Binder design against a YvcK family protein

The target is the gluconeogenesis factor YvcK family protein from the Bacillus cereus group, or possibly one domain of it.

Target sequence: VYVCNVMTQAGETMGYTAFDHVQALHDHLGKPFIDTAIVNNRDIPCELRKLYDEEMSTPVVVDEERFVENNIDVIQEGLAKYDDHVVRHDTLKLASILYSLL

Starting minibinder: QLPPLPPKEEPYRMRLFFNSKDKKDEAKEYVLTIYPDKNGKTVAILEDDNGNEEEFIADDPREVFVDIVKYLQ

Computed backbone of the complex, before any changes:
Amino acid sequence: VYVCNVMTQAGETMGYTAFDHVQALHDHLGKPFIDTAIVNNRDIPCELRKLYDEEMSTPVVVDEERFVENNIDVIQEGLAKYDDHVVRHDTLKLASILYSLL
Amino acid sequence: QLPPLPPKEEPYRMRLFFNSKDKKDEAKEYVLTIYPDKNGKTVAILEDDNGNEEEFIADDPREVFVDIVKYLQ
């Protein structure tokens, strides 16, 4: 199971879609091994996007078709949570998803 | 409400890739093992790729996952 970041990371994953993150992990380890990805589908407010854009960080776009083509289950949920200008995963929602996958 | 956990002899296991807290932004691999203890509490062992283990115990399996997510974030 892979938990995808809500926002891209400057200099590391700038402009990556959700599947680009998965592909990078598979390339790093030299083989495909992820069977399920958990991704955010909640829109990021304009003000917060502008703040992150100044640091070259943008919302991760979910490219569902590439997951289907590669037989990877993608779970989309409104996981983005905003706290003092920081975007992170909603703890309760993420925990519930992980529990459901047991 | 929640399905019963399997016994310790056949625990649930999950490979979890989550970003490291130390800001290097690379996903880190963890192995999560979950089973009920003798008293019916939920035990989860989170092992990182260096062999370090962290133990989580709670009355409710969902609470264990909440604690794990807080730990990893």

All structures and binding outcomes here are computational predictions, and none has been measured.

1. The Leu2→Met + Asp25→Leu mutant is predicted to bind about as tightly as the starting design, which remains the baseline. Met2 rests on the target's Tyr99 as leucine did. Leu25 removes a negative charge near the target's Glu12 but only grazes that residue and Gln9, so the charge clash seems to cost little.

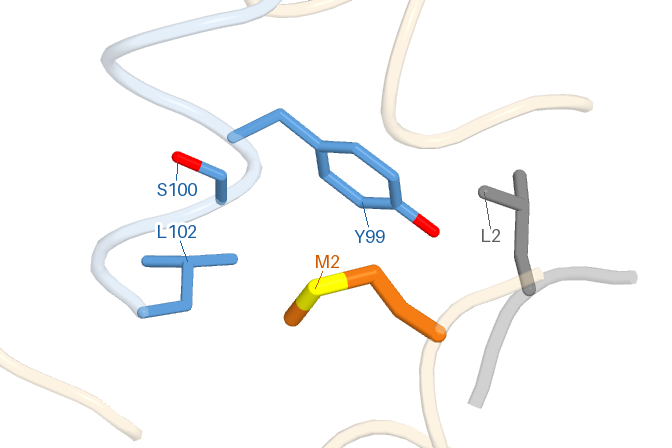
Leu2→Met near target Tyr99, Ser100 and Leu102, with the old side chain gray, the new one orange and target residues blue. Only one of the repeated predictions is pictured each time, with dashes for its possible hydrogen bonds; the description keeps to bonds found in a majority of the models.

2. Arg15→Asp + Asn19→Ser should come out level with the baseline and is not kept. Position 15, in the binder's first strand, hydrogen-bonds to the target's Val1 through its backbone, which may explain why a charge reversal is tolerated. In the following loop, Ser19 loses asparagine's packing on target Asn5 but keeps the hydrogen bond.

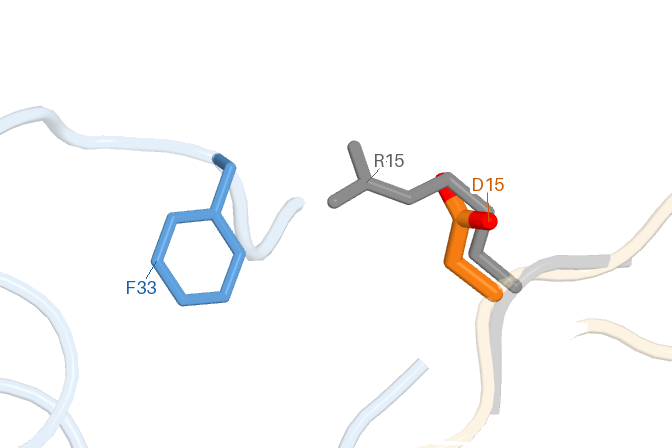
Arg15→Asp beside target Phe33.

3. Phe17→Tyr + Phe65→Leu is predicted to favor binding and becomes the baseline. Tyr17 preserves the backbone bonds to target Val1 and Val3 and the packing on Tyr2 and Phe33. On the binder's helix, Leu65 still meets target Ala95, Leu98 and Tyr99 but gives up Leu102, which binder Leu5 now touches. The smaller side chain may let that loop settle, though neither change is tested alone.

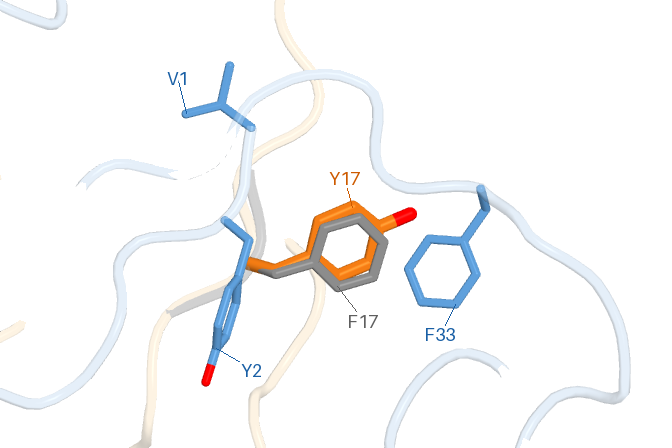
Phe17→Tyr with target Val1, Tyr2 and Phe33.

4. The Phe18→Pro + Asp25→Ser mutant has about the same predicted affinity as the baseline, which stands. Phe18 packed against target Val3 and Leu94, whereas proline merely brushes Val3. Ser25 trades the charge clash with target Glu12 for a hydrogen bond involving the backbone, so a loss and a gain may cancel.

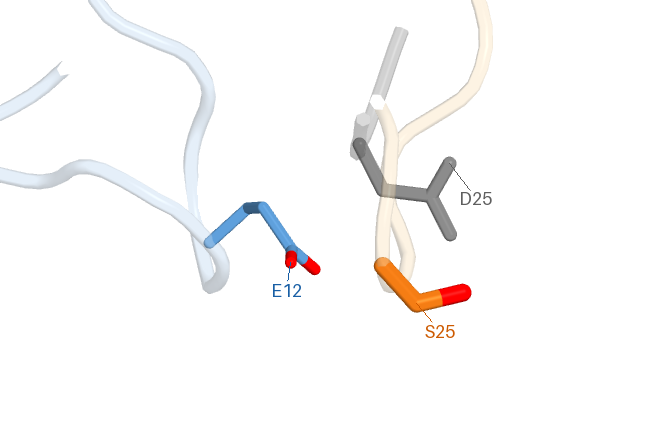
Asp25→Ser near target Glu12, with the old binder laid onto the new pose.

5. Leu16→Pro + Phe18→Arg is expected to fall far behind the baseline and is dropped. The old side chains lay against target Val1, Val3 and Leu94, but the mutant cannot be placed reliably, so its contacts are unknown. Proline at 16 could distort the middle of the pairing strand, and arginine brings a charge to a largely nonpolar patch.

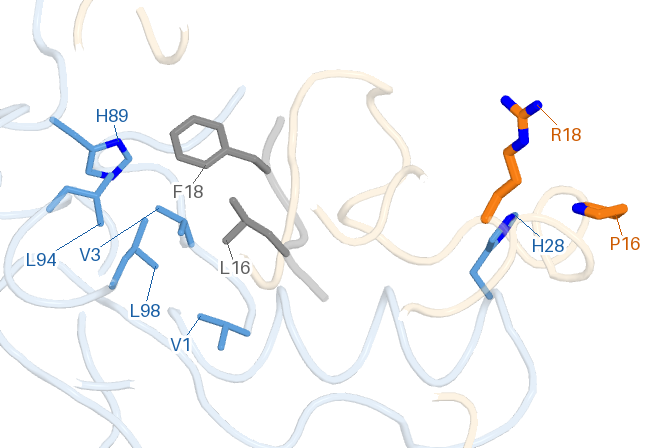
Leu16→Pro + Phe18→Arg laid onto the earlier design's pose, with target Val1, Val3, His89, Leu94 and Leu98.

6. Applied to the baseline, Leu16→Phe + Tyr17→Ile is neutral for predicted binding and is not kept. Phe16 still covers target Val1. Ile17 retains the backbone bonds and the packing on target Tyr2 and Phe33, and also reaches Ile34. Position 17 apparently does not require an aromatic ring.

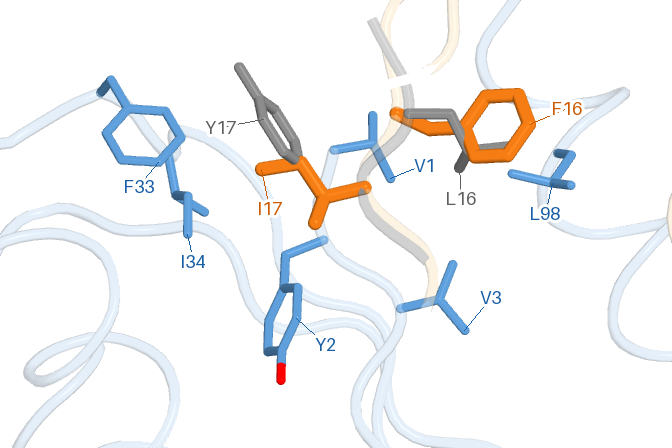
Leu16→Phe + Tyr17→Ile with target Val1, Tyr2, Val3, Phe33, Ile34 and Leu98.

7. The Leu5→Tyr + Arg15→Phe mutant is predicted to bind less tightly than the baseline and is discarded. Tyr5 keeps leucine's contact with target Leu102 and adds Tyr99, while Phe15 keeps the backbone bond to Val1. Binder Met14, however, loses target Leu98. The added bulk may disturb neighboring packing, but the contacts give no firm explanation.

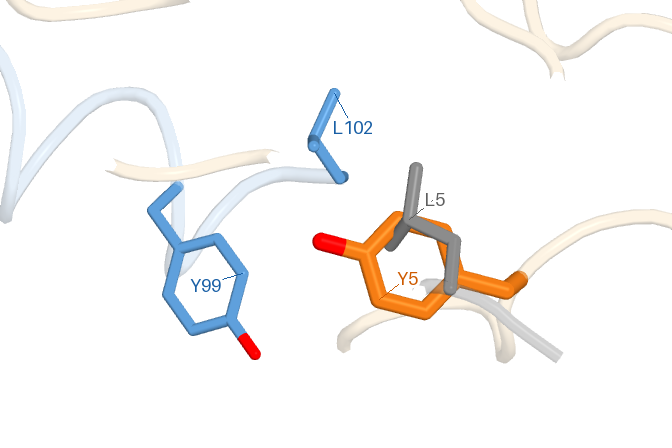
Leu5→Tyr near target Tyr99 and Leu102, with the old binder laid onto the new pose.

8. Met14→Phe + Val69→Ile should trail the baseline and is set aside. Ile69, on the helix, adds target Leu98 to valine's contacts with Thr91, Leu94 and Ala95. But where Met14 reached target Val1, Leu98 and Leu101, Phe14 meets only Leu102, which binder Leu5 loses. A flexible methionine probably fits this spot better than a rigid ring.

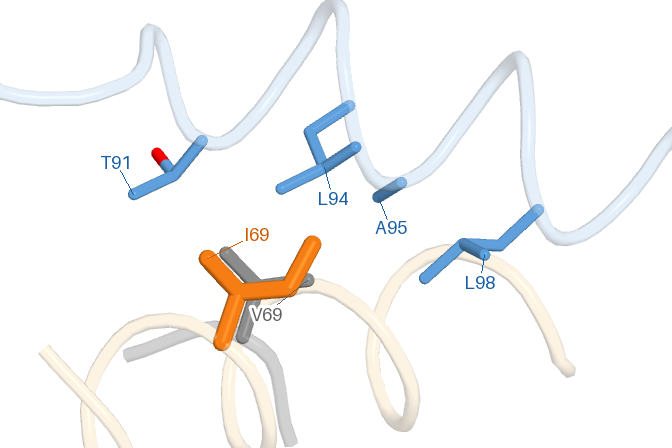
Val69→Ile with target Thr91, Leu94, Ala95 and Leu98.

9. Asp25→Asn + Glu26→Arg leaves predicted binding unchanged, and the baseline stays. Asn25 packs on target Glu12 without aspartate's repulsion. Glu26 had no stable partner, while Arg26 hydrogen-bonds to target His28. Both look helpful, but polar contacts on a loop may barely repay the cost of displacing water.

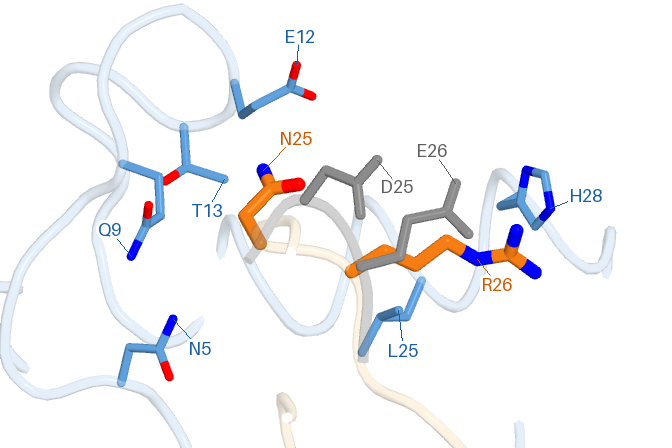
Asp25→Asn + Glu26→Arg with target Asn5, Gln9, Glu12, Thr13, Leu25 and His28.

10. The Tyr17→Phe + Gln73→Ile mutant is modelled as binding about as well as the baseline and is not adopted. Phe17 makes the same contacts as tyrosine, suggesting that the hydroxyl adds little. At the binder's C-terminus, Ile73 gives up glutamine's hydrogen bond to the backbone of target His89 but packs on His89 and Thr91, perhaps an even trade.

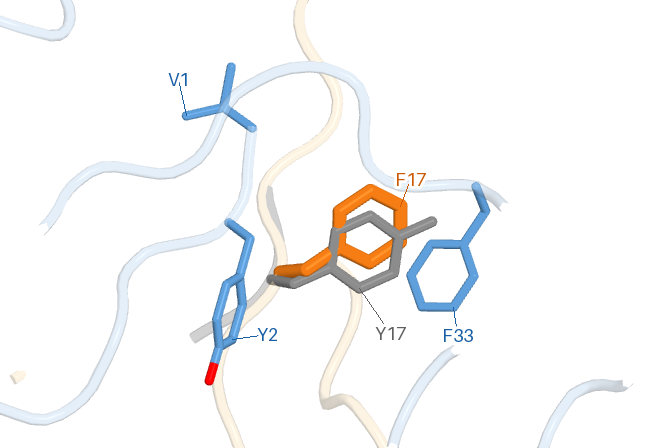
Tyr17→Phe with target Val1, Tyr2 and Phe33.

11. Phe18→Val + Asn19→Val is expected to rank behind the baseline and is dropped. Val18 keeps target Val3 but loses Leu94, and Val19 touches Asn5 without hydrogen-bonding to it. Since the Pro18 mutant also lost Leu94 and held level, as did the Ser19 mutant with its bond intact, the missing hydrogen bond is the likelier cause.

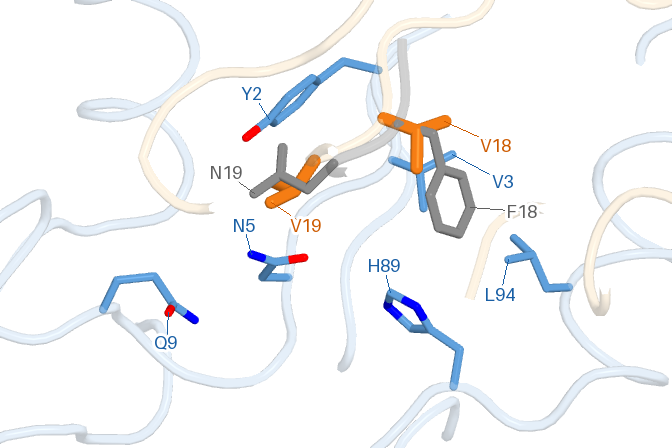
Phe18→Val + Asn19→Val with target Tyr2, Val3, Asn5, Gln9, His89 and Leu94.

12. Glu26→Gln + Leu65→Phe disfavors predicted binding, so the baseline holds. Gln26 goes from no settled contact to skimming target His28. Phe65 regains target Leu102, and binder Leu5 loses it. This mirrors mutant 3 and supports the idea that the larger ring competes with Leu5.

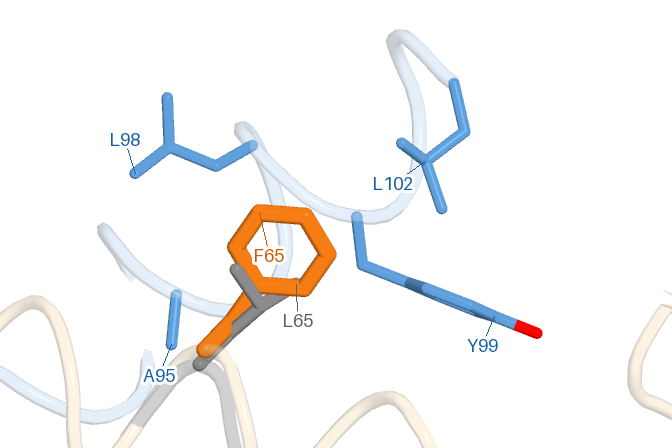
Leu65→Phe with target Ala95, Leu98, Tyr99 and Leu102.

13. The Tyr12→Leu + Leu65→Glu mutant is predicted to bind far less tightly than the baseline and is rejected. Strand residue 12 still touches target Leu102, although binder Leu5 no longer does. Glu65 has the same target neighbors as leucine, namely Ala95, Leu98 and Tyr99. Burying a carboxylate among them is probably costly, a reminder that the same contacts can hide very different chemistry.

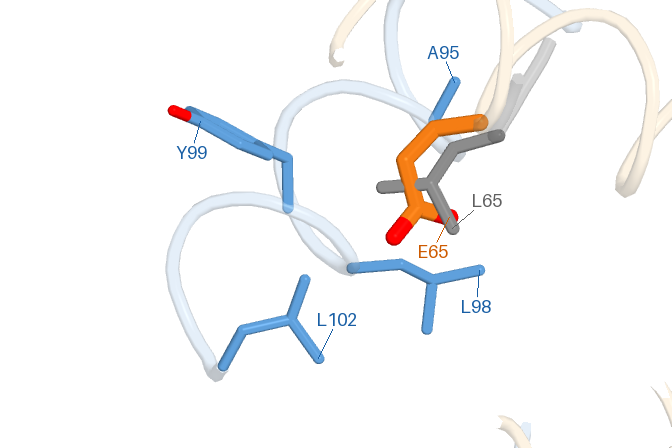
Leu65→Glu with target Ala95, Leu98, Tyr99 and Leu102.

14. Leu5→Val + Leu16→Trp should come out behind the baseline and is not kept. The shorter Val5 loses its hold on target Leu102. Trp16 shifts from target Val1 to Leu98, while binder Met14 loses Leu98 and binder Phe18 loses Leu94. Phenylalanine was tolerated at 16, but tryptophan may be large enough to crowd its neighbors.

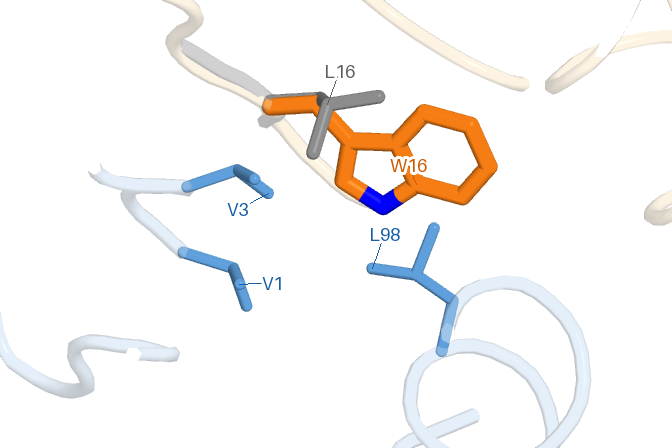
Leu16→Trp with target Val1, Val3 and Leu98.

15. Applied to the baseline, Arg15→Asn + Phe18→Tyr improves predicted binding, and both changes are carried forward. Asn15 keeps the backbone bond to target Val1. Tyr18 preserves the ring's packing on target Val3 and Leu94, and now also packs against and hydrogen-bonds to His89. That pairing is the plausible source of the gain, although no mutant isolates it.

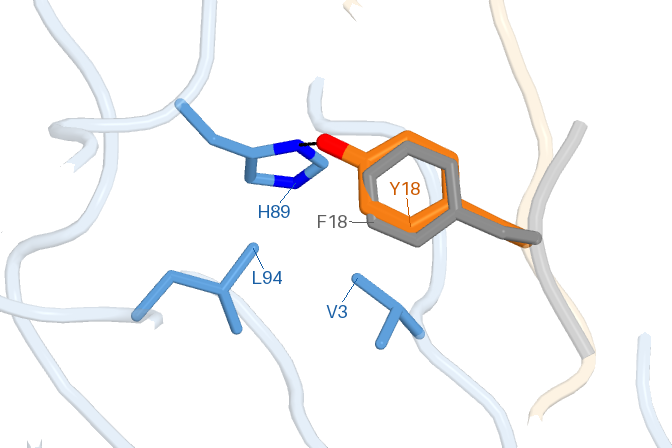
Phe18→Tyr with target Val3, His89 and Leu94.

16. The Asn15→Arg + Glu26→Leu mutant matches the baseline in predicted affinity and is not adopted. Position 15 again keeps its backbone bond. Glu26, which in this baseline lies against target Thr13, gives way to a leucine on target Ala24 and Leu25, and binder Ala27 picks up Tyr2. The nonpolar pairing looks suitable but brings no net gain here.

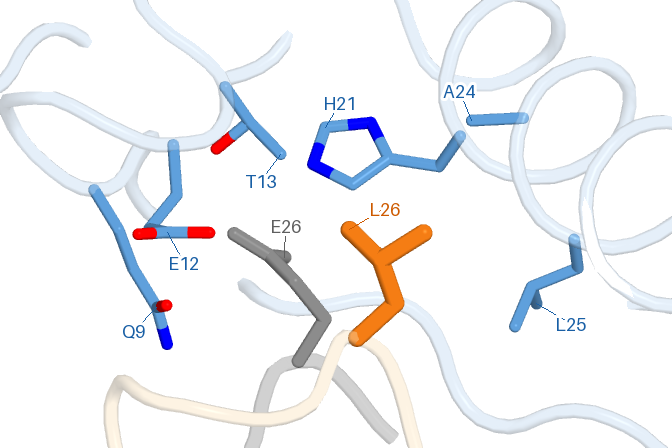
Glu26→Leu with target Gln9, Glu12, Thr13, His21, Ala24 and Leu25.

17. Tyr17→Phe + Glu26→Phe is expected to finish level with the baseline, which stands. Phe17 keeps tyrosine's contacts and adds target Leu29 and Ile34. Phe26 spreads beyond target Thr13 to Glu12, His21, Ala24 and Leu25. The wider contact does not help overall, perhaps because much of that surface is polar.

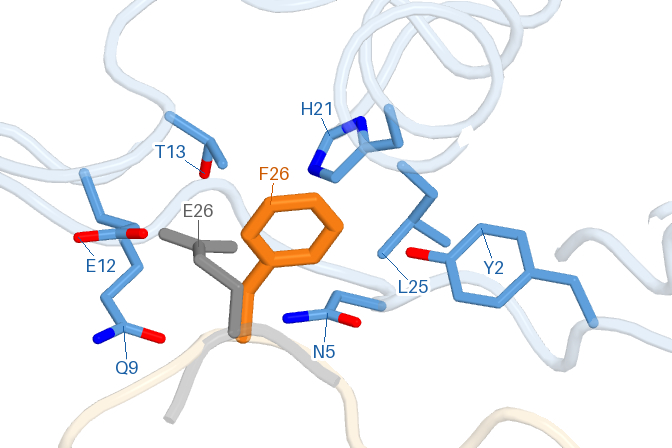
Glu26→Phe with target Tyr2, Asn5, Gln9, Glu12, Thr13, His21 and Leu25.

18. Glu26→Leu + Lys70→Arg is computed to favor binding and becomes the baseline. Leu26 again leaves target Thr13 for Ala24 and Leu25, and binder Ala27 gains Tyr2. On the helix, Arg70 only grazes target Thr91, where lysine packed against it. Leu26 gave no gain alongside Arg15 in mutant 16, so the contacts do not settle why this pair does better.

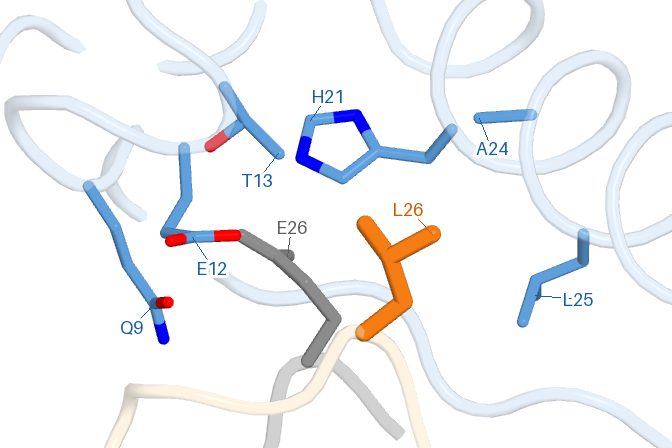
Glu26→Leu with target Gln9, Glu12, Thr13, His21, Ala24 and Leu25.

19. The Leu5→Tyr + Lys24→Gln mutant is predicted to bind more weakly than the baseline and is dropped. Loop residue 24 hardly reaches target Glu12 in either form. Leu5 sat on target Tyr99 and Leu102, but Tyr5 finds no lasting contact, and binder Leu2 also loses Tyr99. Every mutant replacing Leu5 fares worse, suggesting that leucine suits this site.

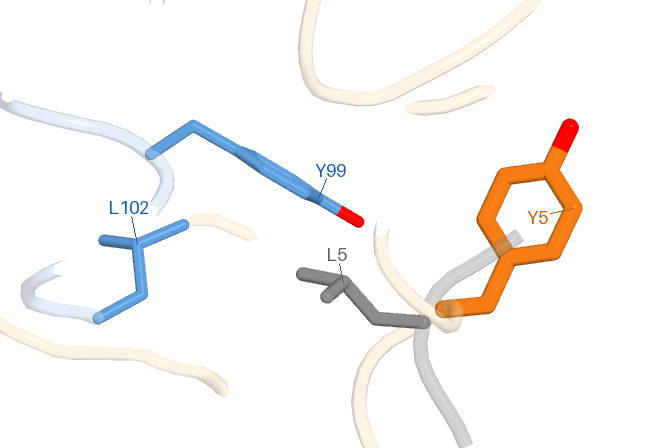
Leu5→Tyr near target Tyr99 and Leu102.

The best design is mutant 18, which carries Arg15→Asn + Phe17→Tyr + Phe18→Tyr + Glu26→Leu + Phe65→Leu + Lys70→Arg. It has a confidently modelled interface and is predicted to bind far better than the starting design.

Final sequence: QLPPLPPKEEPYRMNLYYNSKDKKDLAKEYVLTIYPDKNGKTVAILEDDNGNEEEFIADDPREVLVDIVRYLQ

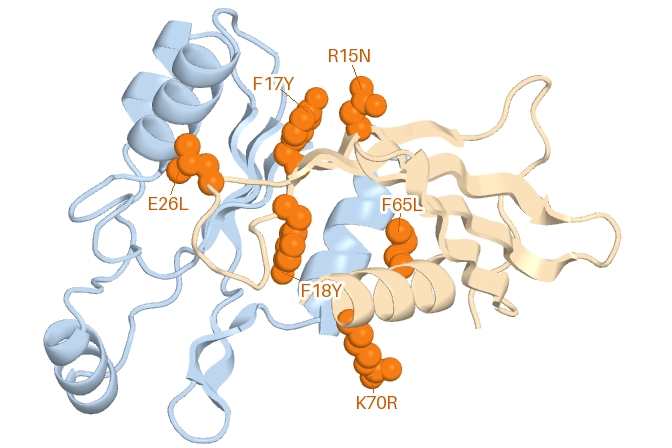
The final complex, with the target pale blue, the binder pale orange and side chains that differ from the start as orange spheres.

The predictions favor a binder that pairs a strand with target Val1 and Val3 and covers the nonpolar face of the target's C-terminal helix. Along that strand, they favor methionine at 14, leucine or phenylalanine at 16, an aromatic or isoleucine at 17, and tyrosine at 18 to reach target His89. Position 15 works through its backbone and accepts several polar side chains, while 19 appears to need a hydrogen bond to target Asn5.

Against the target's helix, the favored set is Leu65, Val66 and Val69, with Leu5 on target Tyr99 and Leu102. Leu26 and Arg70 are favored as a pair, but most changes at binder positions 25 and 26 make little predicted difference. The combinations to avoid, as modelled, are above all those that put proline at 16 or a charge at 18 or 65, followed by those that put rings at 14 or 65, put tryptophan at 16 or replace Leu5. Because changes came in pairs, each single-position preference remains an inference.